# Reading the interface of a minibinder for UPF0235 protein HA264_09545

The target is HA264_09545, a UPF0235 family protein from Methanoregulaceae. The site of interest consists mainly of strands and their neighbouring loops, faced by helices 1 and 3 of a 79-residue minibinder.

Target sequence: MEELCDALTASRDGTVISLEVSAGSKTERFPAGYNPWRKSIGCLVRAPAVEGKANAAVIRLLASFFSLPQEKVQILSGATSSQKRILLAGMHPDQVQKILESAPSRGR

Starting binder: SKKEIEKEYKKFEKKLDRYLELIEADPDSAALIPELQGIIKEAEKKYKKFKKSGYISKSNLQVFKNAKRVFEKHLKRLQ

Predicted structure:
């Protein structure tokens, strides 16, 4: 699980997290594994990869997991890709890492 | 055309990702100053173009504003 911190980058606004998103999944889950080659944390959403539906589901799921308002979960790149960089505004990397290490996965 | 604009959007979004990677690789590098100045200006220009086209959603346009803000704050840190 210490490898998960490799998906995190400090920013003045908070923490940037690198995700690998699987849209159209049977379940929702975050965190859902780790890709050490891309240094990306897995994220499963039921929503299909169409018209921003998967992005909205990712935002909701991360906001729930980190206990943030949805407006604090901001896509910086990869809106049209499975590989996304997302700002968790107002969170320090230490807070993000502690939550990733201790909290149960979110999703249904 | 819509397809041409969407293709240009995806290409520029990959460019934004490369600049986020540059920051990650060496966040204190002074060489980032001209790079960030350049990508900030380009992001402003692309935002206006894609917004005027009408083919790019508000949420996808917001990605450019989010990234630009991150770049602006990082640039200020370096100066």
């Amino acid at each position: 699980m210490e490898e998960l911190c490799d998906a995190l980058t400090a920013s003045r606004d908070g923490t940037v997290i690198s995700l690998e998103v699987s849209a159209g999944s049977k379940t929702e889950r975050f965190p859902a594994g780790y890709n050490p080659w891309r240094k990306s944390i897995g994220c499963l959403v039921r929503a299909p990869a169409v018209e921003g539906k998967a992005n909205a589901a990712v935002i909701r799921l991360l906001a729930s997991f980190f206990s943030l308002p949805q407006e604090k979960v901001q896509i910086l790149s990869g809106a049209t890709s499975s590989q996304k960089r997302i700002l968790l505004a107002g969170m320090h990397p230490d807070q993000v890492q502690k939550i990733l290490e201790s909290a149960p996965s979110r999703g249904r | 055309s819509k397809k041409e604009i969407e293709k240009e959007y995806k290409k520029f979004e990959k460019k934004l990702d490369r600049y986020l990677e540059l920051i990650e690789a060496d966040p204190d590098s002074a060489a980032l100053i001209p790079e960030l100045q350049g990508i900030i200006k380009e992001a402003e220009k692309k935002y206006k173009k894609f917004k005027k086209s009408g083919y790019i959603s508000k949420s996808n346009l917001q990605v450019f504003k989010n990234a630009k803000r991150v770049f602006e704050k990082h640039l200020k840190r370096l100066q």

The site includes the target's strand from Gln74 to Ser77, the following loop through Thr80, and nearby Thr9, Arg12, Asp13 and Arg85. All structures and binding effects here are computed predictions, not measurements. Each round alters the working design, meaning the best one so far.

## Round 1: K73S

Binder Lys73, on helix 3, rests against target Arg12 and forms a salt bridge with target Asp13. Would the binder bind better or worse after K73S?

Prediction: Far better. Ser73 lies against target Arg12 and hydrogen bonds to it through the backbone, while binder Glu13 gains a hydrogen bond to the backbone of target Thr80. A small, neutral residue may fit beside the arginine better than a long, positive one. K73S enters the working design.

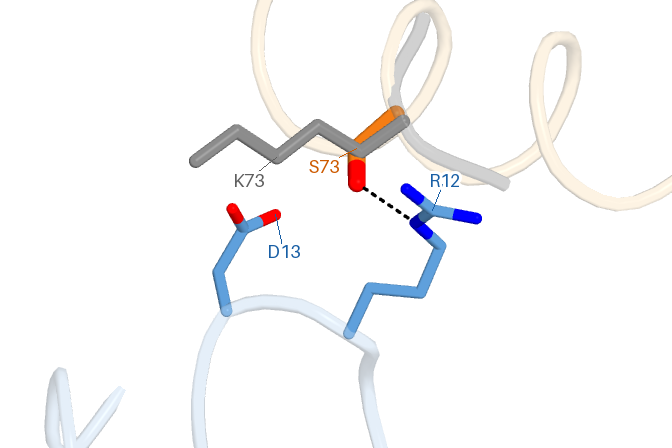
K73S, with the old side chain in gray, the new one in orange, and target Arg12 and Asp13 in blue. These views use one predicted model apiece and draw its polar contacts as dashes; the text goes by what most predictions agree on, which may be fewer bonds.

## Round 2: E24F and R69K

Binder Glu24 touches target Thr9 and pairs with target Arg85, while binder Arg69 hydrogen bonds to target Gln74. Claim: the variant with E24F and R69K binds better than the working design. Agree or disagree?

Prediction: Disagree; it's about equal. Phe24 lies against target Thr9, Val16 and Arg85, Lys69 only grazes target Asp13, and binder Glu13 loses its bond to the target's Thr80 backbone. New packing may offset the lost polar contacts. Neither change is kept.

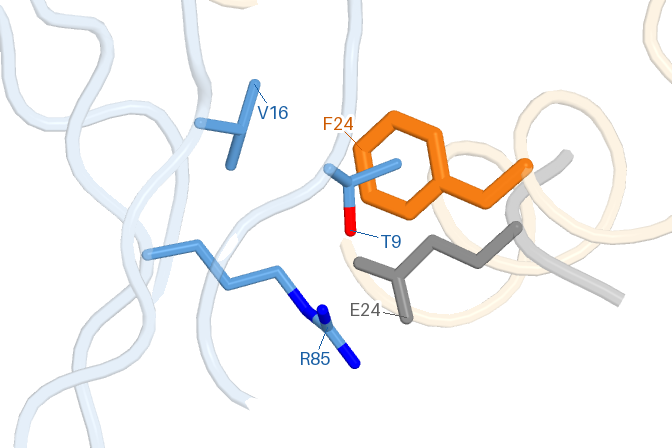
E24F beside target Thr9, Val16 and Arg85.

## Round 3: E21Y and N66L

Binder Glu21 forms a salt bridge with target Arg85. Binder Asn66 touches target Gln74 and hydrogen bonds to the backbone of target Ile75. Is binding gained or reduced with E21Y and N66L?

Prediction: Greatly reduced. The variant cannot be placed reliably on the target, so there are no new contacts to read. Tyrosine lacks the charge for the salt bridge, and leucine's side chain cannot hydrogen bond; either loss could be responsible. Both changes are dropped.

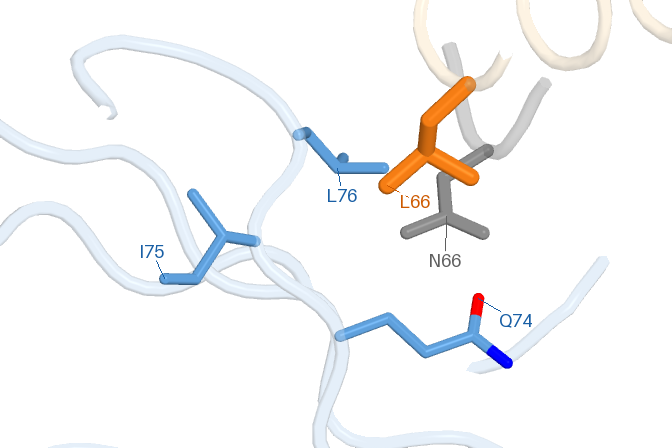
N66L with target Gln74, Ile75 and Leu76.

## Round 4: E24K and N66F

Binder Glu24 contacts target Thr9 and Arg85, and binder Asn66 bonds to the target's Ile75 backbone. Would the binder bind better or worse after E24K and N66F?

Prediction: Far worse. Lys24 hydrogen bonds to the backbone of target Asp6 but brings positive charge close to target Arg85. Phe66 touches target Gln74 without the backbone bond, and binder Arg69 loses its own bond to that glutamine. Repulsion and missing hydrogen bonds may both contribute. The working design stands.

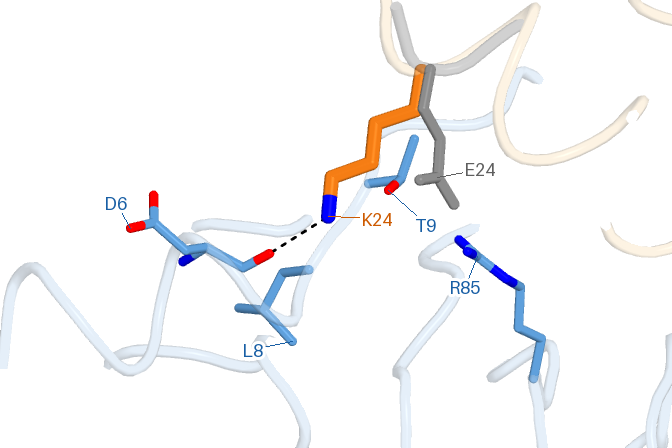
E24K among target Asp6, Leu8, Thr9 and Arg85.

## Round 5: N60D

Binder Asn60 makes only glancing contact with target Asn55, Ala79 and Thr80. Claim: the N60D variant is a better binder than the working design. Agree or disagree?

Prediction: Disagree; it binds worse. Asp60 brushes the same residues, but binder Glu13 loses its bond to the target's Thr80 backbone. A second negative charge near this loop may disturb the glutamate's hold. Asn60 stays.

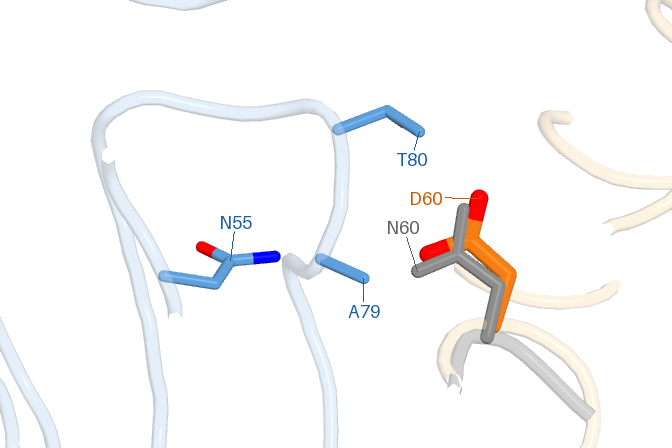
N60D near target Asn55, Ala79 and Thr80.

## Round 6: K58A

Binder Lys58, on helix 3, has no consistent contact with the target. Is binding gained or reduced with K58A?

Prediction: Neither; it's essentially unchanged. Ala58 also finds no lasting partner, which suggests that the position lies outside the interface. The change is not adopted.

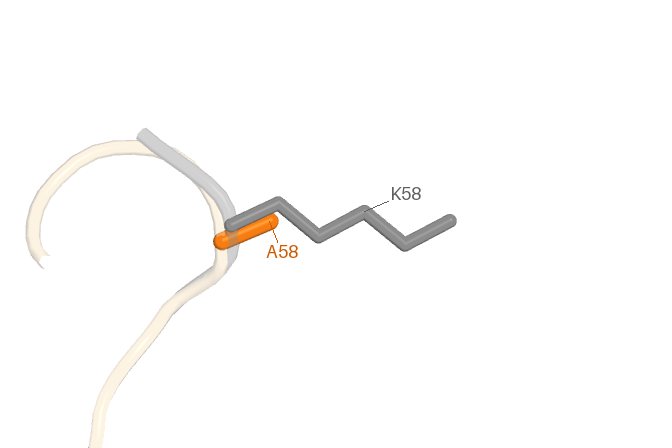
K58A, with no target residue close enough to draw.

## Round 7: E21Y and N66I

Binder Glu21 pairs with target Arg85, while binder Asn66 meets target Gln74 and Ile75. Would the binder bind better or worse after E21Y and N66I?

Prediction: Far worse. No dependable bound arrangement emerges, and the pair is discarded. Leucine, phenylalanine and isoleucine at binder position 66 all accompany large losses, suggesting that the backbone hydrogen bond matters. Each comes with a second change, however, so its own cost is unknown.

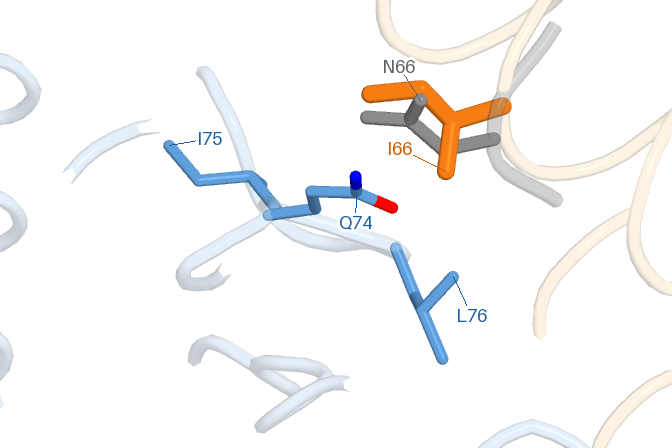
N66I with target Gln74, Ile75 and Leu76.

## Round 8: K76D

Binder Lys76 only just reaches target Arg12. Claim: the K76D variant binds better than the working design. Agree or disagree?

Prediction: Disagree; it's about equal. Asp76 forms a salt bridge with target Arg12. At the edge of an interface, such a pair may gain little over its interactions with water. Lys76 remains.

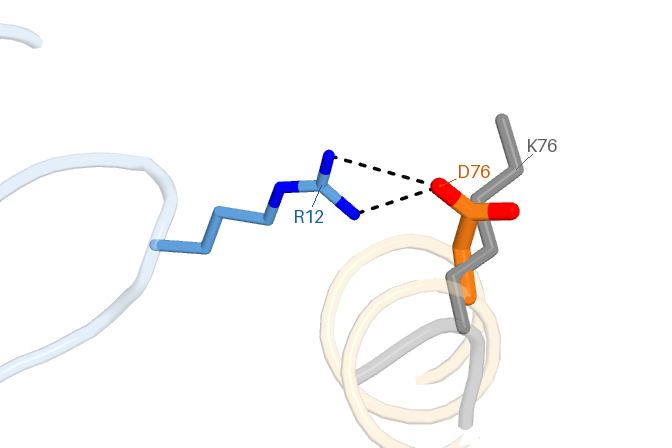
K76D beside target Arg12.

## Round 9: R77K

In the working design, binder Arg77 merely brushes target Arg12. Is binding gained or reduced with R77K?

Prediction: Neither; it's about the same. Lys77 keeps both the positive charge and the faint contact, so the target probably sees little difference. Arg77 is retained.

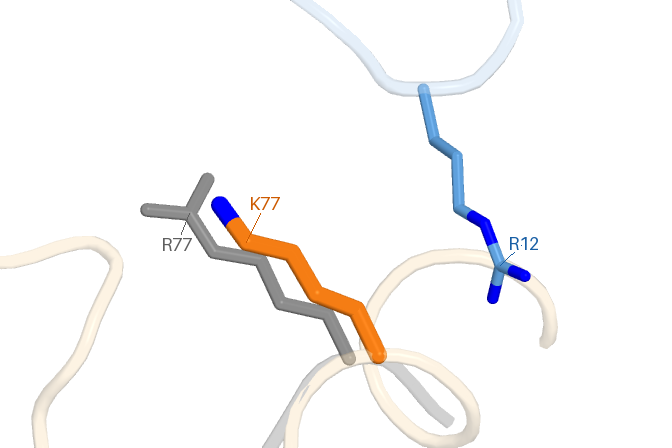
R77K beside target Arg12.

## Round 10: E24Q

Binder Glu24 rests on target Thr9 and forms a salt bridge with target Arg85. Would the binder bind better or worse after E24Q?

Prediction: Neither, it should be similar. Gln24 hydrogen bonds to both residues, apparently standing in for the charge pair. Elsewhere, binder Glu13 and Arg69 lose their respective bonds to the target's Thr80 backbone and Gln74. A negative charge seems optional here, but Glu24 stays.

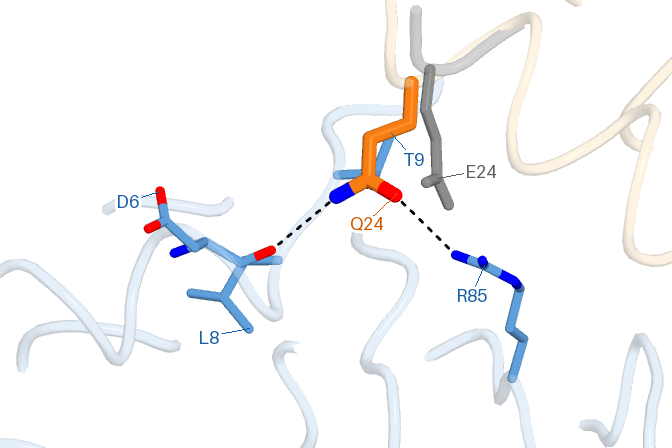
E24Q among target Asp6, Leu8, Thr9 and Arg85.

## Round 11: R69Q

Binder Arg69 hydrogen bonds to target Gln74. Claim: the R69Q variant is a better binder than the working design. Agree or disagree?

Prediction: Disagree; it's about equal. Gln69 gives up that bond and only skims target Asp13, so the bond probably contributes little. The change is set aside.

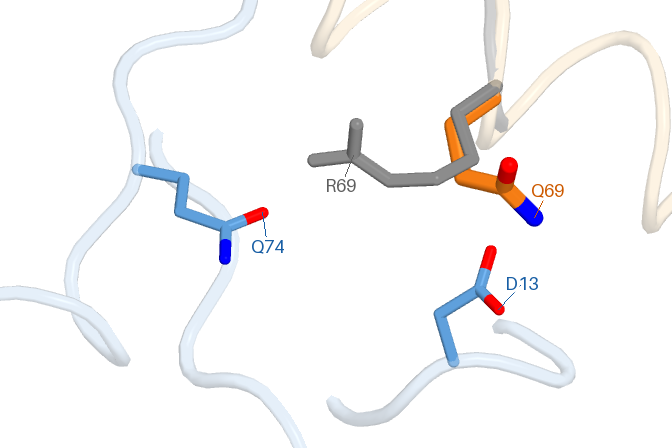
R69Q with target Asp13 and Gln74.

## Round 12: E6K and F64V

Neither binder Glu6, on helix 1, nor binder Phe64, on helix 3, stays in contact with the target. Is binding gained or reduced with E6K and F64V?

Prediction: Gained. Lys6 and Val64 make no persistent target contact either, so the contacts do not explain the result. Overall charge or the binder's internal packing might be involved, and neither change can be credited alone. Both join K73S in the working design.

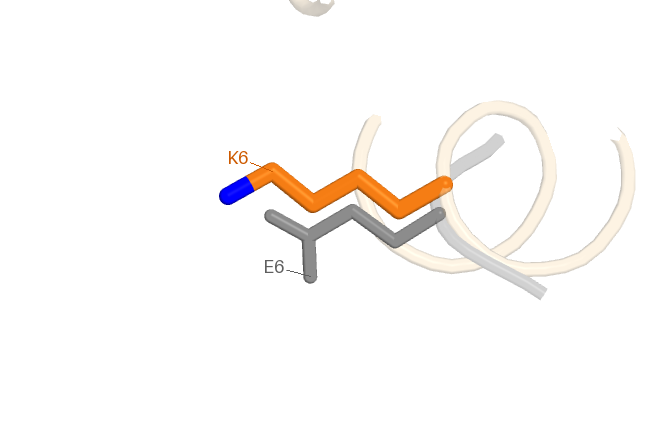
E6K, with no target residue near enough to show.

## Round 13: E13A and L20A

Binder Glu13 lies along target Ser77 to Ala79, hydrogen bonding to the target's backbone at Gly78, Ala79 and Thr80 and to that threonine's side chain. Binder Leu20 presses against target Leu76 and Arg85. Would the binder bind better or worse after E13A and L20A?

Prediction: Far worse. The modelled binder finds no trustworthy placement. Removing a polar anchor and a hydrophobic contact together probably leaves helix 1 too little to hold, though their shares cannot be separated. Neither change is kept.

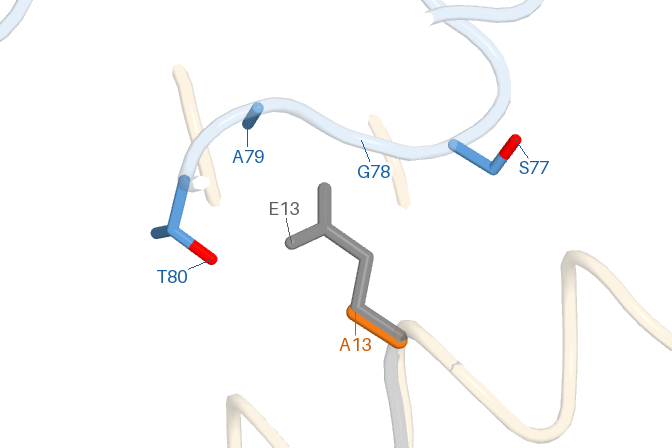
E13A laid onto the earlier design's pose, with target Ser77, Gly78, Ala79 and Thr80.

## Round 14: K76E

Binder Lys76 still has only marginal contact with target Arg12. Claim: the K76E variant binds better than the working design. Agree or disagree?

Prediction: Disagree; it's about equal. Glu76 makes a salt bridge with target Arg12, as aspartate does. With two side-chain lengths giving the same result, this pairing appears to be worth little. Lys76 stays.

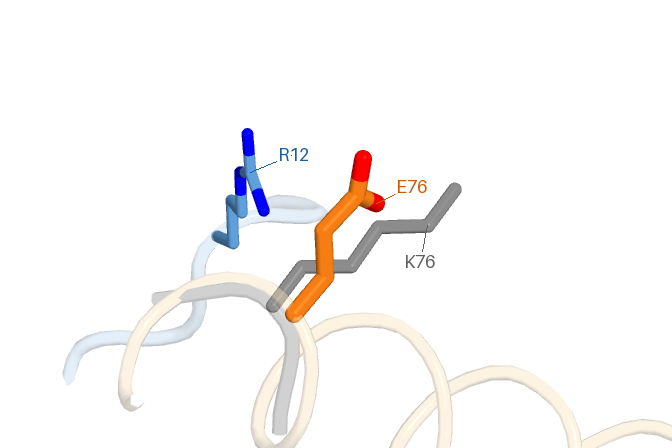
K76E beside target Arg12.

## Round 15: E24Y

Binder Glu24 continues to touch target Thr9 and pair with target Arg85. Is binding gained or reduced with E24Y?

Prediction: Greatly reduced. Tyr24 lies against target Thr9 and Val16 but does not engage target Arg85, which gains packing from binder Asp17. Bulk or lost charge alone is an unlikely cause, since glutamine is tolerated, as is phenylalanine alongside R69K. Both of those keep contact with the arginine, albeit in an earlier working design; tyrosine's hydroxyl may force a less suitable ring position. Glu24 remains.

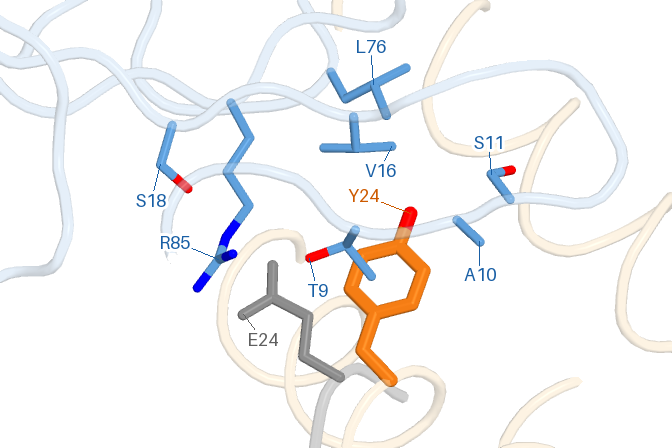
E24Y with target residues including Thr9, Val16, Leu76 and Arg85.

## Round 16: V63I and R69Y

Binder Val63 sits against target Ile75 and Leu76, and binder Arg69 bonds to target Gln74. Would the binder bind better or worse after V63I and R69Y?

Prediction: Far worse. Ile63 additionally reaches target Ala79, while Tyr69 just grazes target Asp13. Binder Asn60 gains a hydrogen bond to target Glu51, but binder Tyr9 loses its packing against target Thr80, and binder Glu13 its bonds to it. Added bulk at either position may shift helix 1 away from the loop. Both changes are dropped.

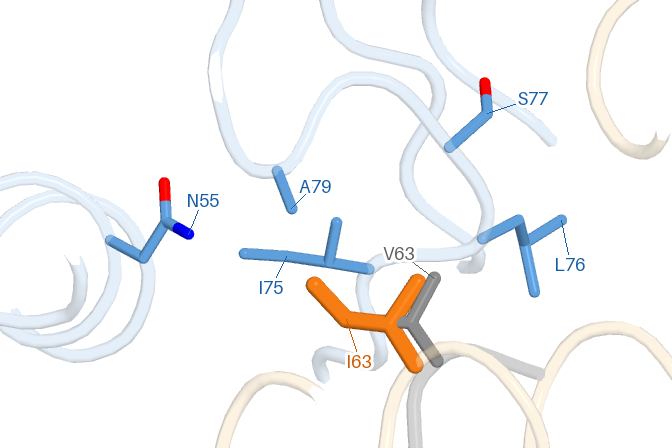
V63I among target Asn55, Ile75, Leu76, Ser77 and Ala79.

## Round 17: E13D

Binder Glu13 touches target Ser77 and hydrogen bonds along the target loop from Gly78 to Thr80. Claim: the E13D variant is a better binder than the working design. Agree or disagree?

Prediction: Agree, it binds better. Binder Asp13 keeps the loop hydrogen bonds, and binder Tyr9 and Val63 now both reach target Ala79. The shorter side chain may draw the loop closer, outweighing its lost contact with target Ser77 and the lost salt bridge between binder Glu21 and target Arg85. E13D joins the working design.

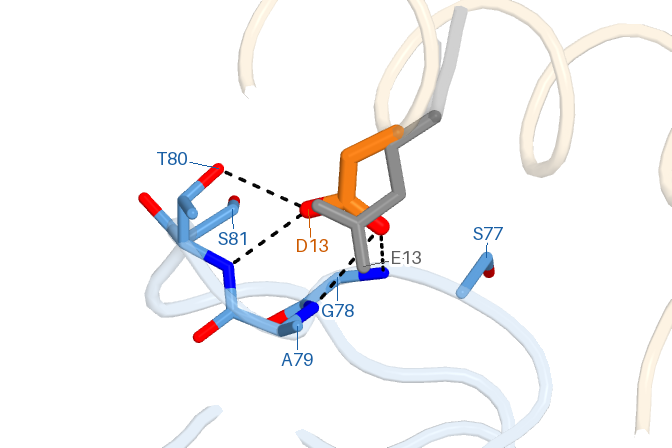
E13D alongside target Ser77, Gly78, Ala79, Thr80 and Ser81.

## Round 18: K6Q

In the current working design, binder Lys6 forms a salt bridge with target Glu51. Is binding gained or reduced with K6Q?

Prediction: Neither; it's essentially unchanged. Gln6 has no regular target partner, so the salt bridge seems dispensable. Lys6 is retained.

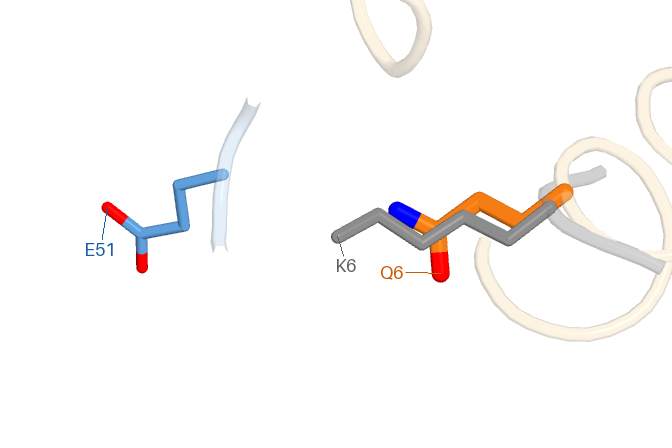
K6Q near target Glu51.

## The resulting design

The best design in the series carries E6K, E13D, F64V and K73S. It is predicted to bind far better than the start, with a confidently modelled interface.

Final binder: SKKEIKKEYKKFDKKLDRYLELIEADPDSAALIPELQGIIKEAEKKYKKFKKSGYISKSNLQVVKNAKRVFESHLKRLQ

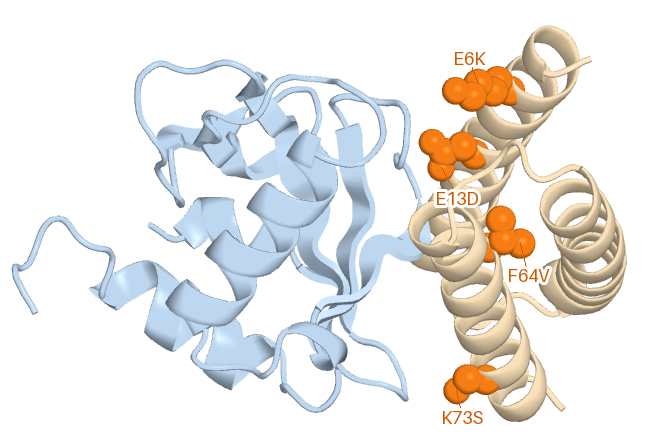
The final complex, with the target in pale blue, the binder in pale orange, and side chains that differ from the start as orange spheres.

## What this target wants from a binder

On helix 1, the predictions favor a short acidic side chain at binder position 13, bonded to the target loop from Gly78 to Thr80, with binder Tyr9 packed alongside. Binder Asp17, Leu20 and Glu24 surround target Arg85. Position 24 tolerates neutral replacements that keep in touch with that arginine.

On helix 3, they favor a small, neutral serine at position 73, beside target Arg12 and Asp13. The best model also sets compact hydrophobic residues, binder Val63 and Val70, against target Leu76, and bonds the amide of binder Asn66 to the target's Ile75 backbone. E6K and F64V help as a pair for unclear reasons, while the single changes at binder positions 58, 69, 76 and 77 make little difference.

The predictions argue against aspartate at binder position 60 and tyrosine at 24. On the evidence of paired changes only, they also discourage hydrophobic residues at 66 together with tyrosine at 21 or lysine at 24, alanines at 13 and 20, and isoleucine at 63 with tyrosine at 69. Overall, they favor a close fit and hydrogen bonds to the target's backbone over extra salt bridges at the rim.